Client: Which surface of the target does this minibinder cover? The target is a NUDIX hydrolase from Candidatus Moranbacteria.

Target sequence: MVIWLEDNFGVHCQNPREGLMAVKVACILIEKEGRILLVKDGDFWSLPGGKIEKGESEIACMKREVAEEICEEVISVTRRLPGLFRGISPTRRKNIEVAVFVGDIAGSGLSQEGEHESCWFAWDNVFSQNLSVITENILKFYLRIKKGE

Starting binder: SEAKIRQMLSEFKDQPPHKAAFEAMIPILRNPDDPNFRAKARKAAEKALKKAEGEMSPEDREFQVAGMMTYADSYLEWYRRQ

Predicted complex (target, then binder):
């Protein structure tokens, strides 16, 4: 029985018009040799990314955040995950709406100069980490796509 | 059911190829007990994405079809819990 989708991603927007109140976020999934790159924000591991600023495209936002968080240059964006990922921010009562890209970076992703600690996690280990709920949902969705290819 | 379908369709408001693919799946979603549900949903999504694409590689199309199938399977999971 698979119940994770309704509770974990594709979370129902309780009011379609409340979508205007959601913080828009763009992030990137970087997979290399069976591992994915996450950044630590507080006590949680999340995909590199952040809030889209006024006048900024999703891809420009994602690239800026990768440079800020881990001092890396995004060298390719191969695709976008279909749809949007919705959840509630750790600060509660603030909805987020996340666009997710798949791509690669130029370097190791392990720079000590970035704003956030980073780490590569193998797929058999990543779900045992303290993931933000929305990060966990995104990773599960991606795995389902990969297995269905 | 119709409310759930409408909610799910809203996920694609800014993604015309995927919106078209989901719309093509809607008749299949309305018959969730069909033993051929997944095969029909995949065929509908493939047809819609091929028709709407101009810049999608075969590899990306396969990825996007699998993504749409994840939404279809999600609807089934929701339906079975009602």

Consultant: It covers a strand and loop around target Leu81 and Pro82, and a neighbouring helix carrying Phe141 and Ile145. Target Arg79, Arg86 and Arg144 border this hydrophobic patch, which the binder meets mainly with its fourth helix. All structures and changes in binding here come from computation, not measurement.

Client: What does the binder substitution p.Trp78Val do?

Consultant: Predicted affinity is far lower. Trp78, on helix 4, has no steady target contact, yet the valine mutant cannot be placed reliably. The contacts don't explain this; perhaps the large ring supports the binder's fold.

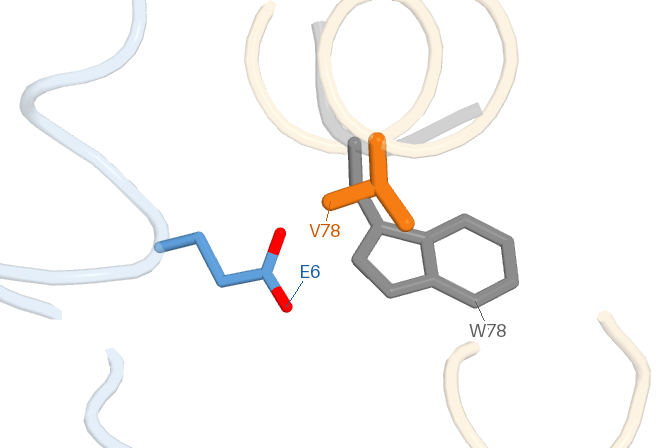
Overlay of p.Trp78Val near target Glu6, with the old side chain gray, the new one orange and target residues blue. These views use one predicted model apiece and draw its polar contacts as dashes; the text goes by what most predictions agree on, which may be fewer bonds.

Client: And p.Ala3Glu, on helix 1?

Consultant: Computed binding goes down sharply. Neither residue holds a contact with the target, but the binder shifts position, so the effect is presumably indirect.

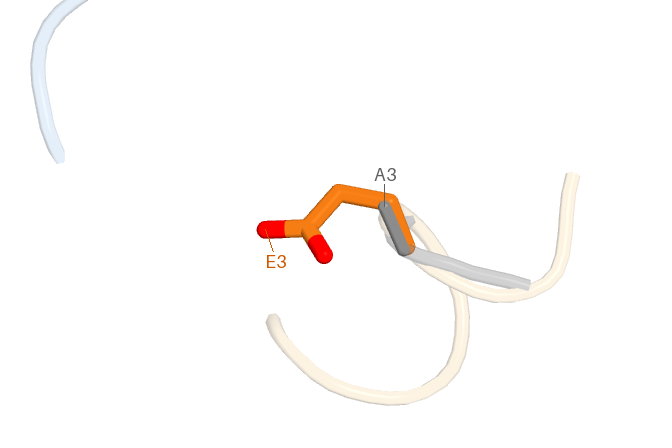
Overlay of p.Ala3Glu, with no target residue near enough to draw.

Client: What about p.Phe63Ile, on helix 4?

Consultant: That mutant has much lower predicted affinity. Phe63 lies against target Arg79, Leu81, Tyr142, Ile145 and Glu149, whereas isoleucine yields no dependable complex. A smaller, branched side chain probably cannot span that surface.

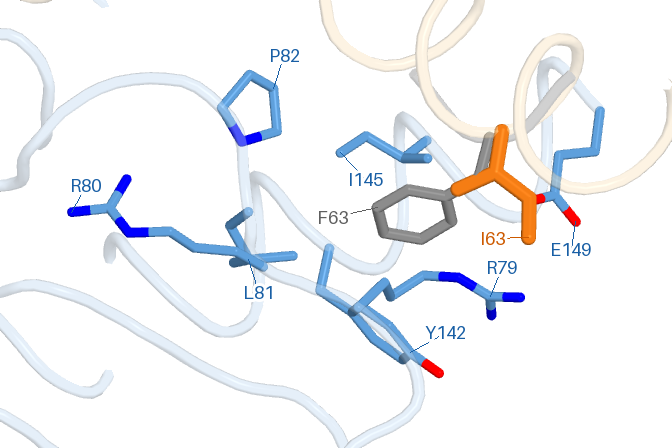
Overlay of p.Phe63Ile among target Arg79, Leu81, Tyr142 and Ile145.

Client: One turn along, how does p.Ala66Arg fare?

Consultant: Computed binding is about the same, so the starting design remains the incumbent, the best so far. Arginine keeps alanine's contact with target Ile145, hydrogen-bonds to its backbone and reaches Gly148. Losses may offset this: binder Gln15's hydrogen bond to target Arg80, and binder Glu77's salt bridge with target Arg144.

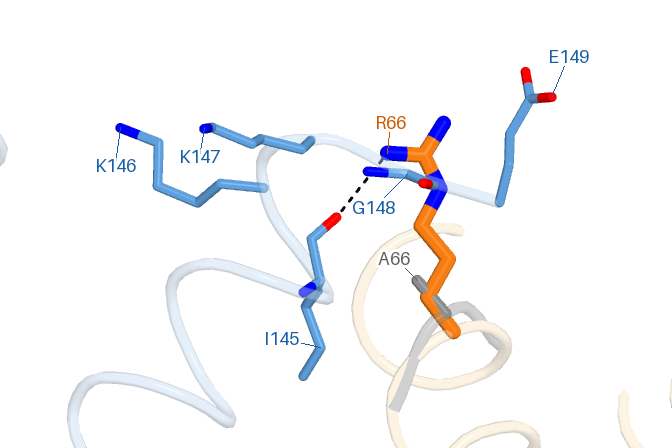
The p.Ala66Arg site beside target Ile145 and Gly148.

Client: And its neighbour, p.Gly67Leu?

Consultant: Predicted affinity is much lower. Glycine just grazes target Pro82, Phe141 and Ile145, and with leucine no convincing arrangement emerges. The helix likely sits too close here for a bulky side chain.

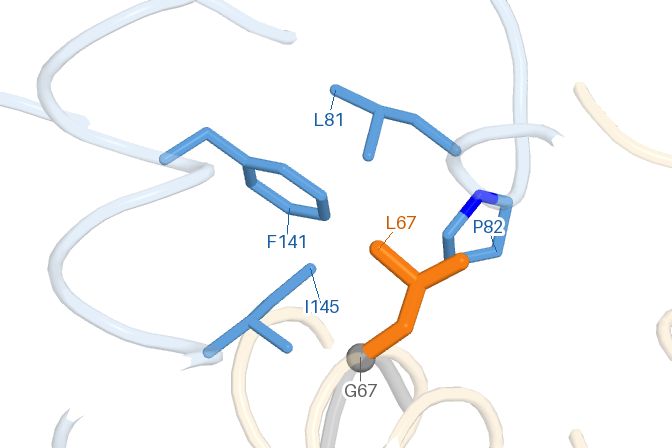
Overlay of p.Gly67Leu facing target Pro82, Phe141 and Ile145.

Client: What happens with p.Ala66Tyr?

Consultant: Computed binding goes far down. Alanine rests on target Ile145, while the tyrosine mutant has no trustworthy placement. Since arginine is tolerated, the trouble may be the rigid ring more than size.

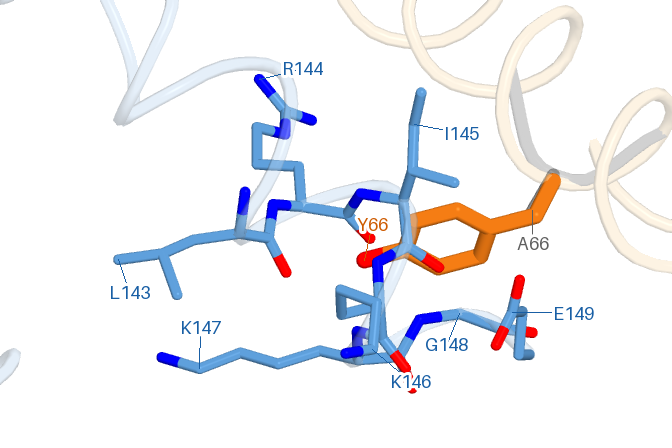
Overlay of p.Ala66Tyr near target Arg144 and Ile145.

Client: How about p.Asp60Tyr, early in helix 4?

Consultant: It gives far lower predicted affinity. Aspartate forms a salt bridge with target Arg79, which neutral tyrosine cannot, and the docking becomes uncertain. That charge pair may anchor this end of the helix.

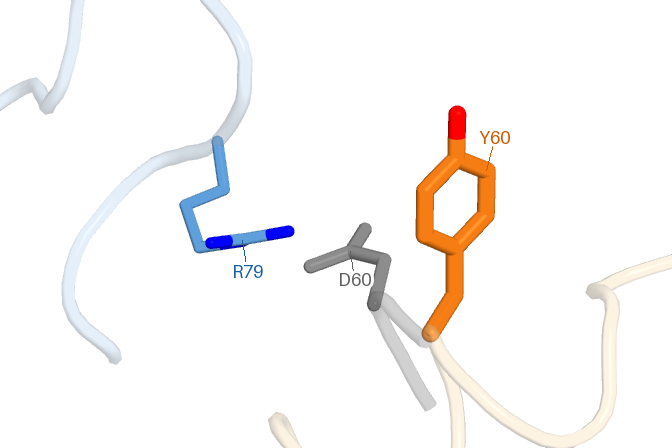
Overlay of p.Asp60Tyr beside target Arg79.

Client: Further along that helix, p.Ser74Glu?

Consultant: Computed binding goes down steeply. Serine has no lasting contact, and the mutant has no credible bound position, so contacts leave the cause open. A longer, charged side chain might crowd the target helix bearing Leu5 and Glu6.

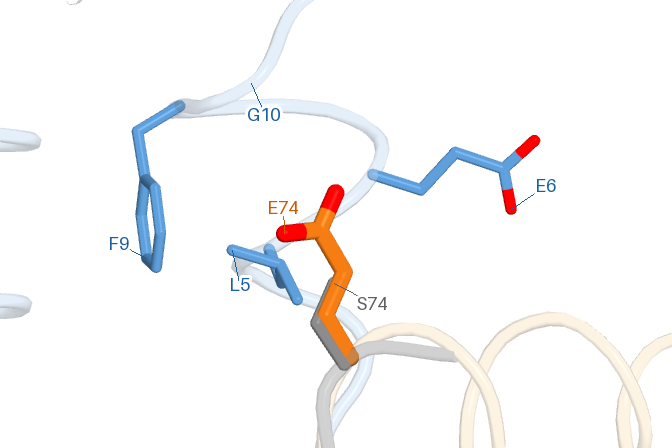
Overlay of p.Ser74Glu near target Leu5, Glu6 and Phe9.

Client: What does p.Thr70Ile do, in the middle of helix 4?

Consultant: Predicted affinity is far higher, and this mutant becomes the incumbent. Like threonine, isoleucine sits against target Phe141 and Arg144, but an entirely nonpolar side chain probably suits the ring and the arginine's carbon stem better. Binder Met68 also meets target Pro82, although the hydrogen bond from binder Gln15 to target Arg80 and binder Glu77's salt bridge disappear.

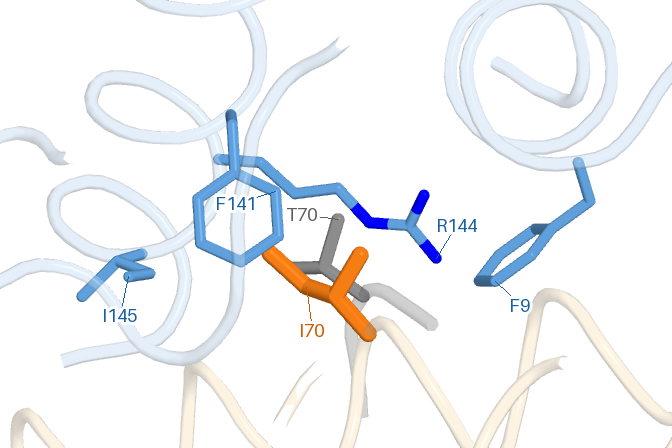
The p.Thr70Ile site against target Phe141, Arg144 and Ile145.

Client: On that background, what about p.Glu11Leu, in helix 1?

Consultant: Computed binding goes up, so the incumbent now carries both substitutions. Glutamate touches target Phe9 and forms a salt bridge with Arg86; leucine lies against both, and its backbone hydrogen-bonds to that of target Leu84. Binder Ser10 gains hydrogen bonds to Arg86 and binder Lys13 reaches Leu84, while Met68 loses its contact. The closer fit apparently outweighs the lost charge pair.

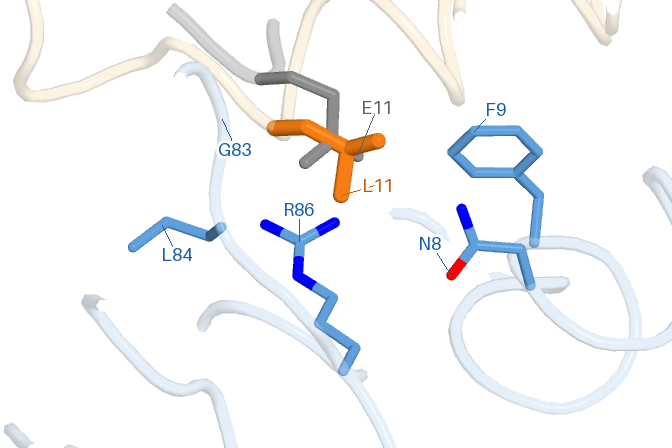
The p.Glu11Leu site with target Phe9, Leu84 and Arg86.

Client: And p.Arg42Ser, on helix 3?

Consultant: Predicted affinity holds roughly level, and the incumbent stays. Neither residue engages the target steadily, and a new contact between binder Ile70 and target Trp4 brings no evident benefit.

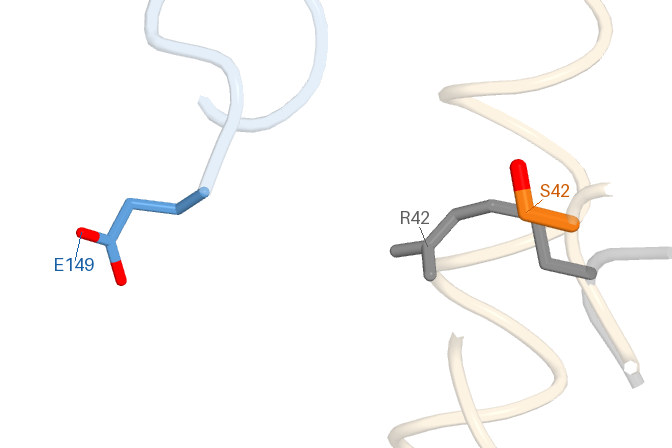
The p.Arg42Ser site near target Glu149.

Client: What comes of p.Ile70Gln?

Consultant: Computed binding goes down a long way. Isoleucine nestles against target Phe141, Arg144 and Ile145, whereas glutamine leaves the complex poorly defined. With threonine also behind isoleucine, this spot appears to prefer a hydrophobic side chain.

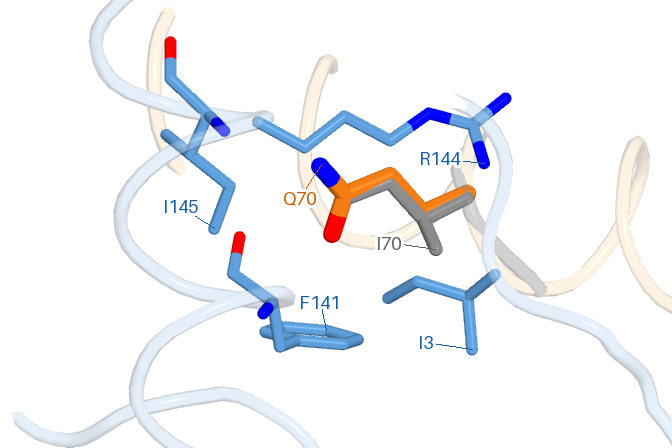
Overlay of p.Ile70Gln by target Phe141, Arg144 and Ile145.

Client: How does p.Lys4Asn, on helix 1, compare?

Consultant: There is little change in predicted affinity, and it is not kept. Lysine has no stable contact; asparagine brushes target Gly10. Other changes may cancel out: binder Asp14, for instance, pairs with target Arg80 but also approaches the like-charged target Glu58.

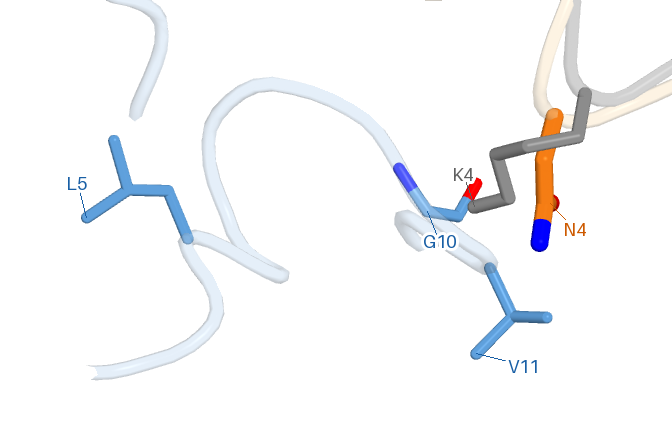
The p.Lys4Asn site near target Leu5, Gly10 and Val11.

Client: What about p.Phe63Ile on the present incumbent?

Consultant: Again, predicted affinity is far lower. The ring's contacts with target Arg79, Leu81, Tyr142 and Ile145 give way to an unreliable placement. The retained substitutions evidently do not compensate.

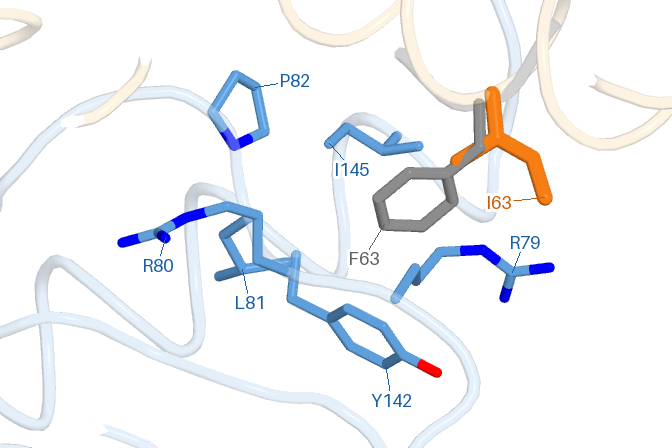
Overlay of p.Phe63Ile with target Arg79, Leu81, Tyr142 and Ile145.

Client: And next door, p.Gln64Trp?

Consultant: Computed binding goes down. Glutamine hydrogen-bonds to the backbone of target Arg80, while tryptophan only skims Arg79, Arg80 and Pro82. Binder Met68 and Ile70 gain contacts, but His18 and Asp60 lose some. Bulk seems a poor replacement for a well-placed hydrogen bond.

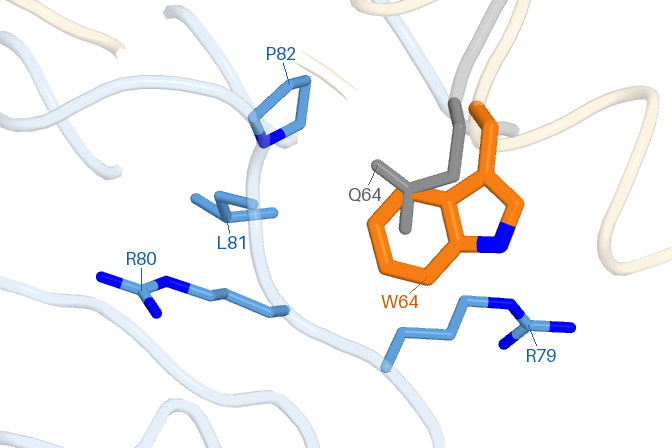
The p.Gln64Trp site along target Arg79, Arg80 and Pro82.

Client: What does p.Phe63Leu give?

Consultant: Lower predicted affinity, though the drop is smaller than with isoleucine. Leucine makes only glancing contact with target Arg79, Ile145 and Lys146, losing the ring's hold on Leu81 and Tyr142. Hydrophobicity alone appears insufficient here.

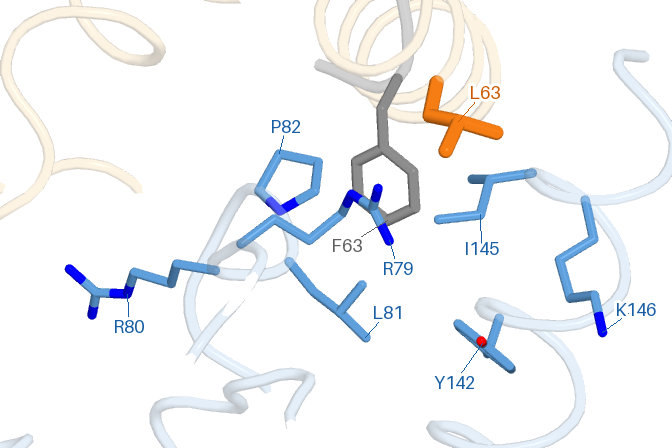
The p.Phe63Leu site among target Arg79, Tyr142, Ile145 and Lys146.

Client: And p.Arg42Lys?

Consultant: Computed binding is essentially unchanged, so arginine stays. Neither side chain has a steady target partner, and binder Epsilon-free contacts change little: Glu77 simply moves off target Val2.

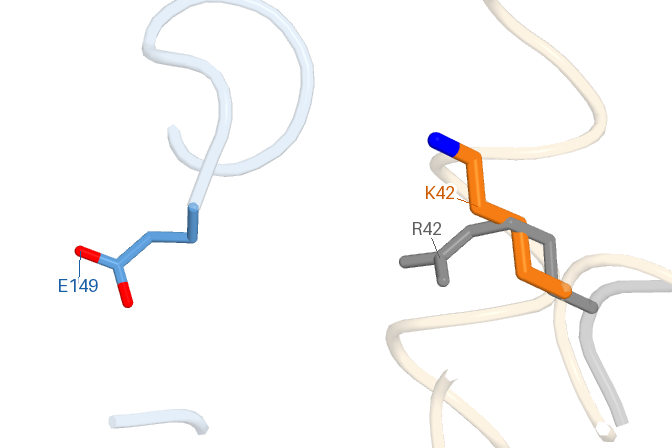
The p.Arg42Lys site near target Glu149.

Client: Which design comes out best overall?

Consultant: The one carrying p.Thr70Ile and p.Glu11Leu. Its predicted affinity is far higher than the starting design's, and its interface is modelled with confidence.

Final binder: SEAKIRQMLSLFKDQPPHKAAFEAMIPILRNPDDPNFRAKARKAAEKALKKAEGEMSPEDREFQVAGMMIYADSYLEWYRRQ

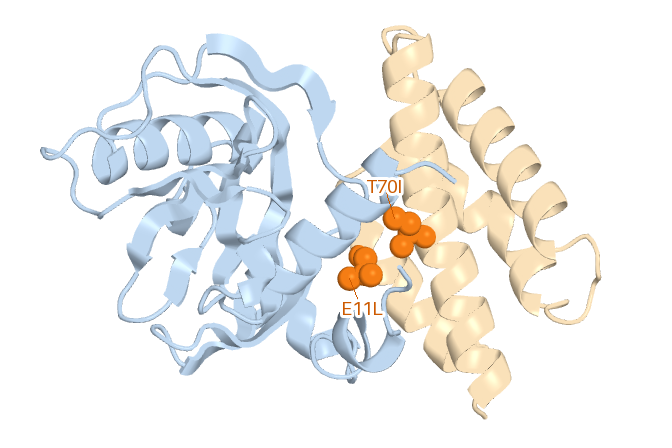
The whole final complex, with the target pale blue, the binder pale orange, and binder Leu11 and Ile70 as orange spheres.

Client: So what does this target want from a binder?

Consultant: The predictions favor well-fitted hydrophobic side chains: binder Phe63's aromatic ring against target Leu81, Tyr142 and Ile145, binder Ile70 against target Phe141, and binder Leu11 against target Phe9 and Arg86. They also favor keeping binder Asp60 for its salt bridge with target Arg79, binder Gln64 for its hydrogen bond to the target backbone, and glycine at binder position 67.

On the binder, they argue against polar residues at 70, smaller aliphatic ones at 63, tyrosine at 66 and glutamate at 3 or 74. Position 42 tolerates both replacements tried, but Trp78 is best kept: a residue without steady target contacts is not necessarily free to change.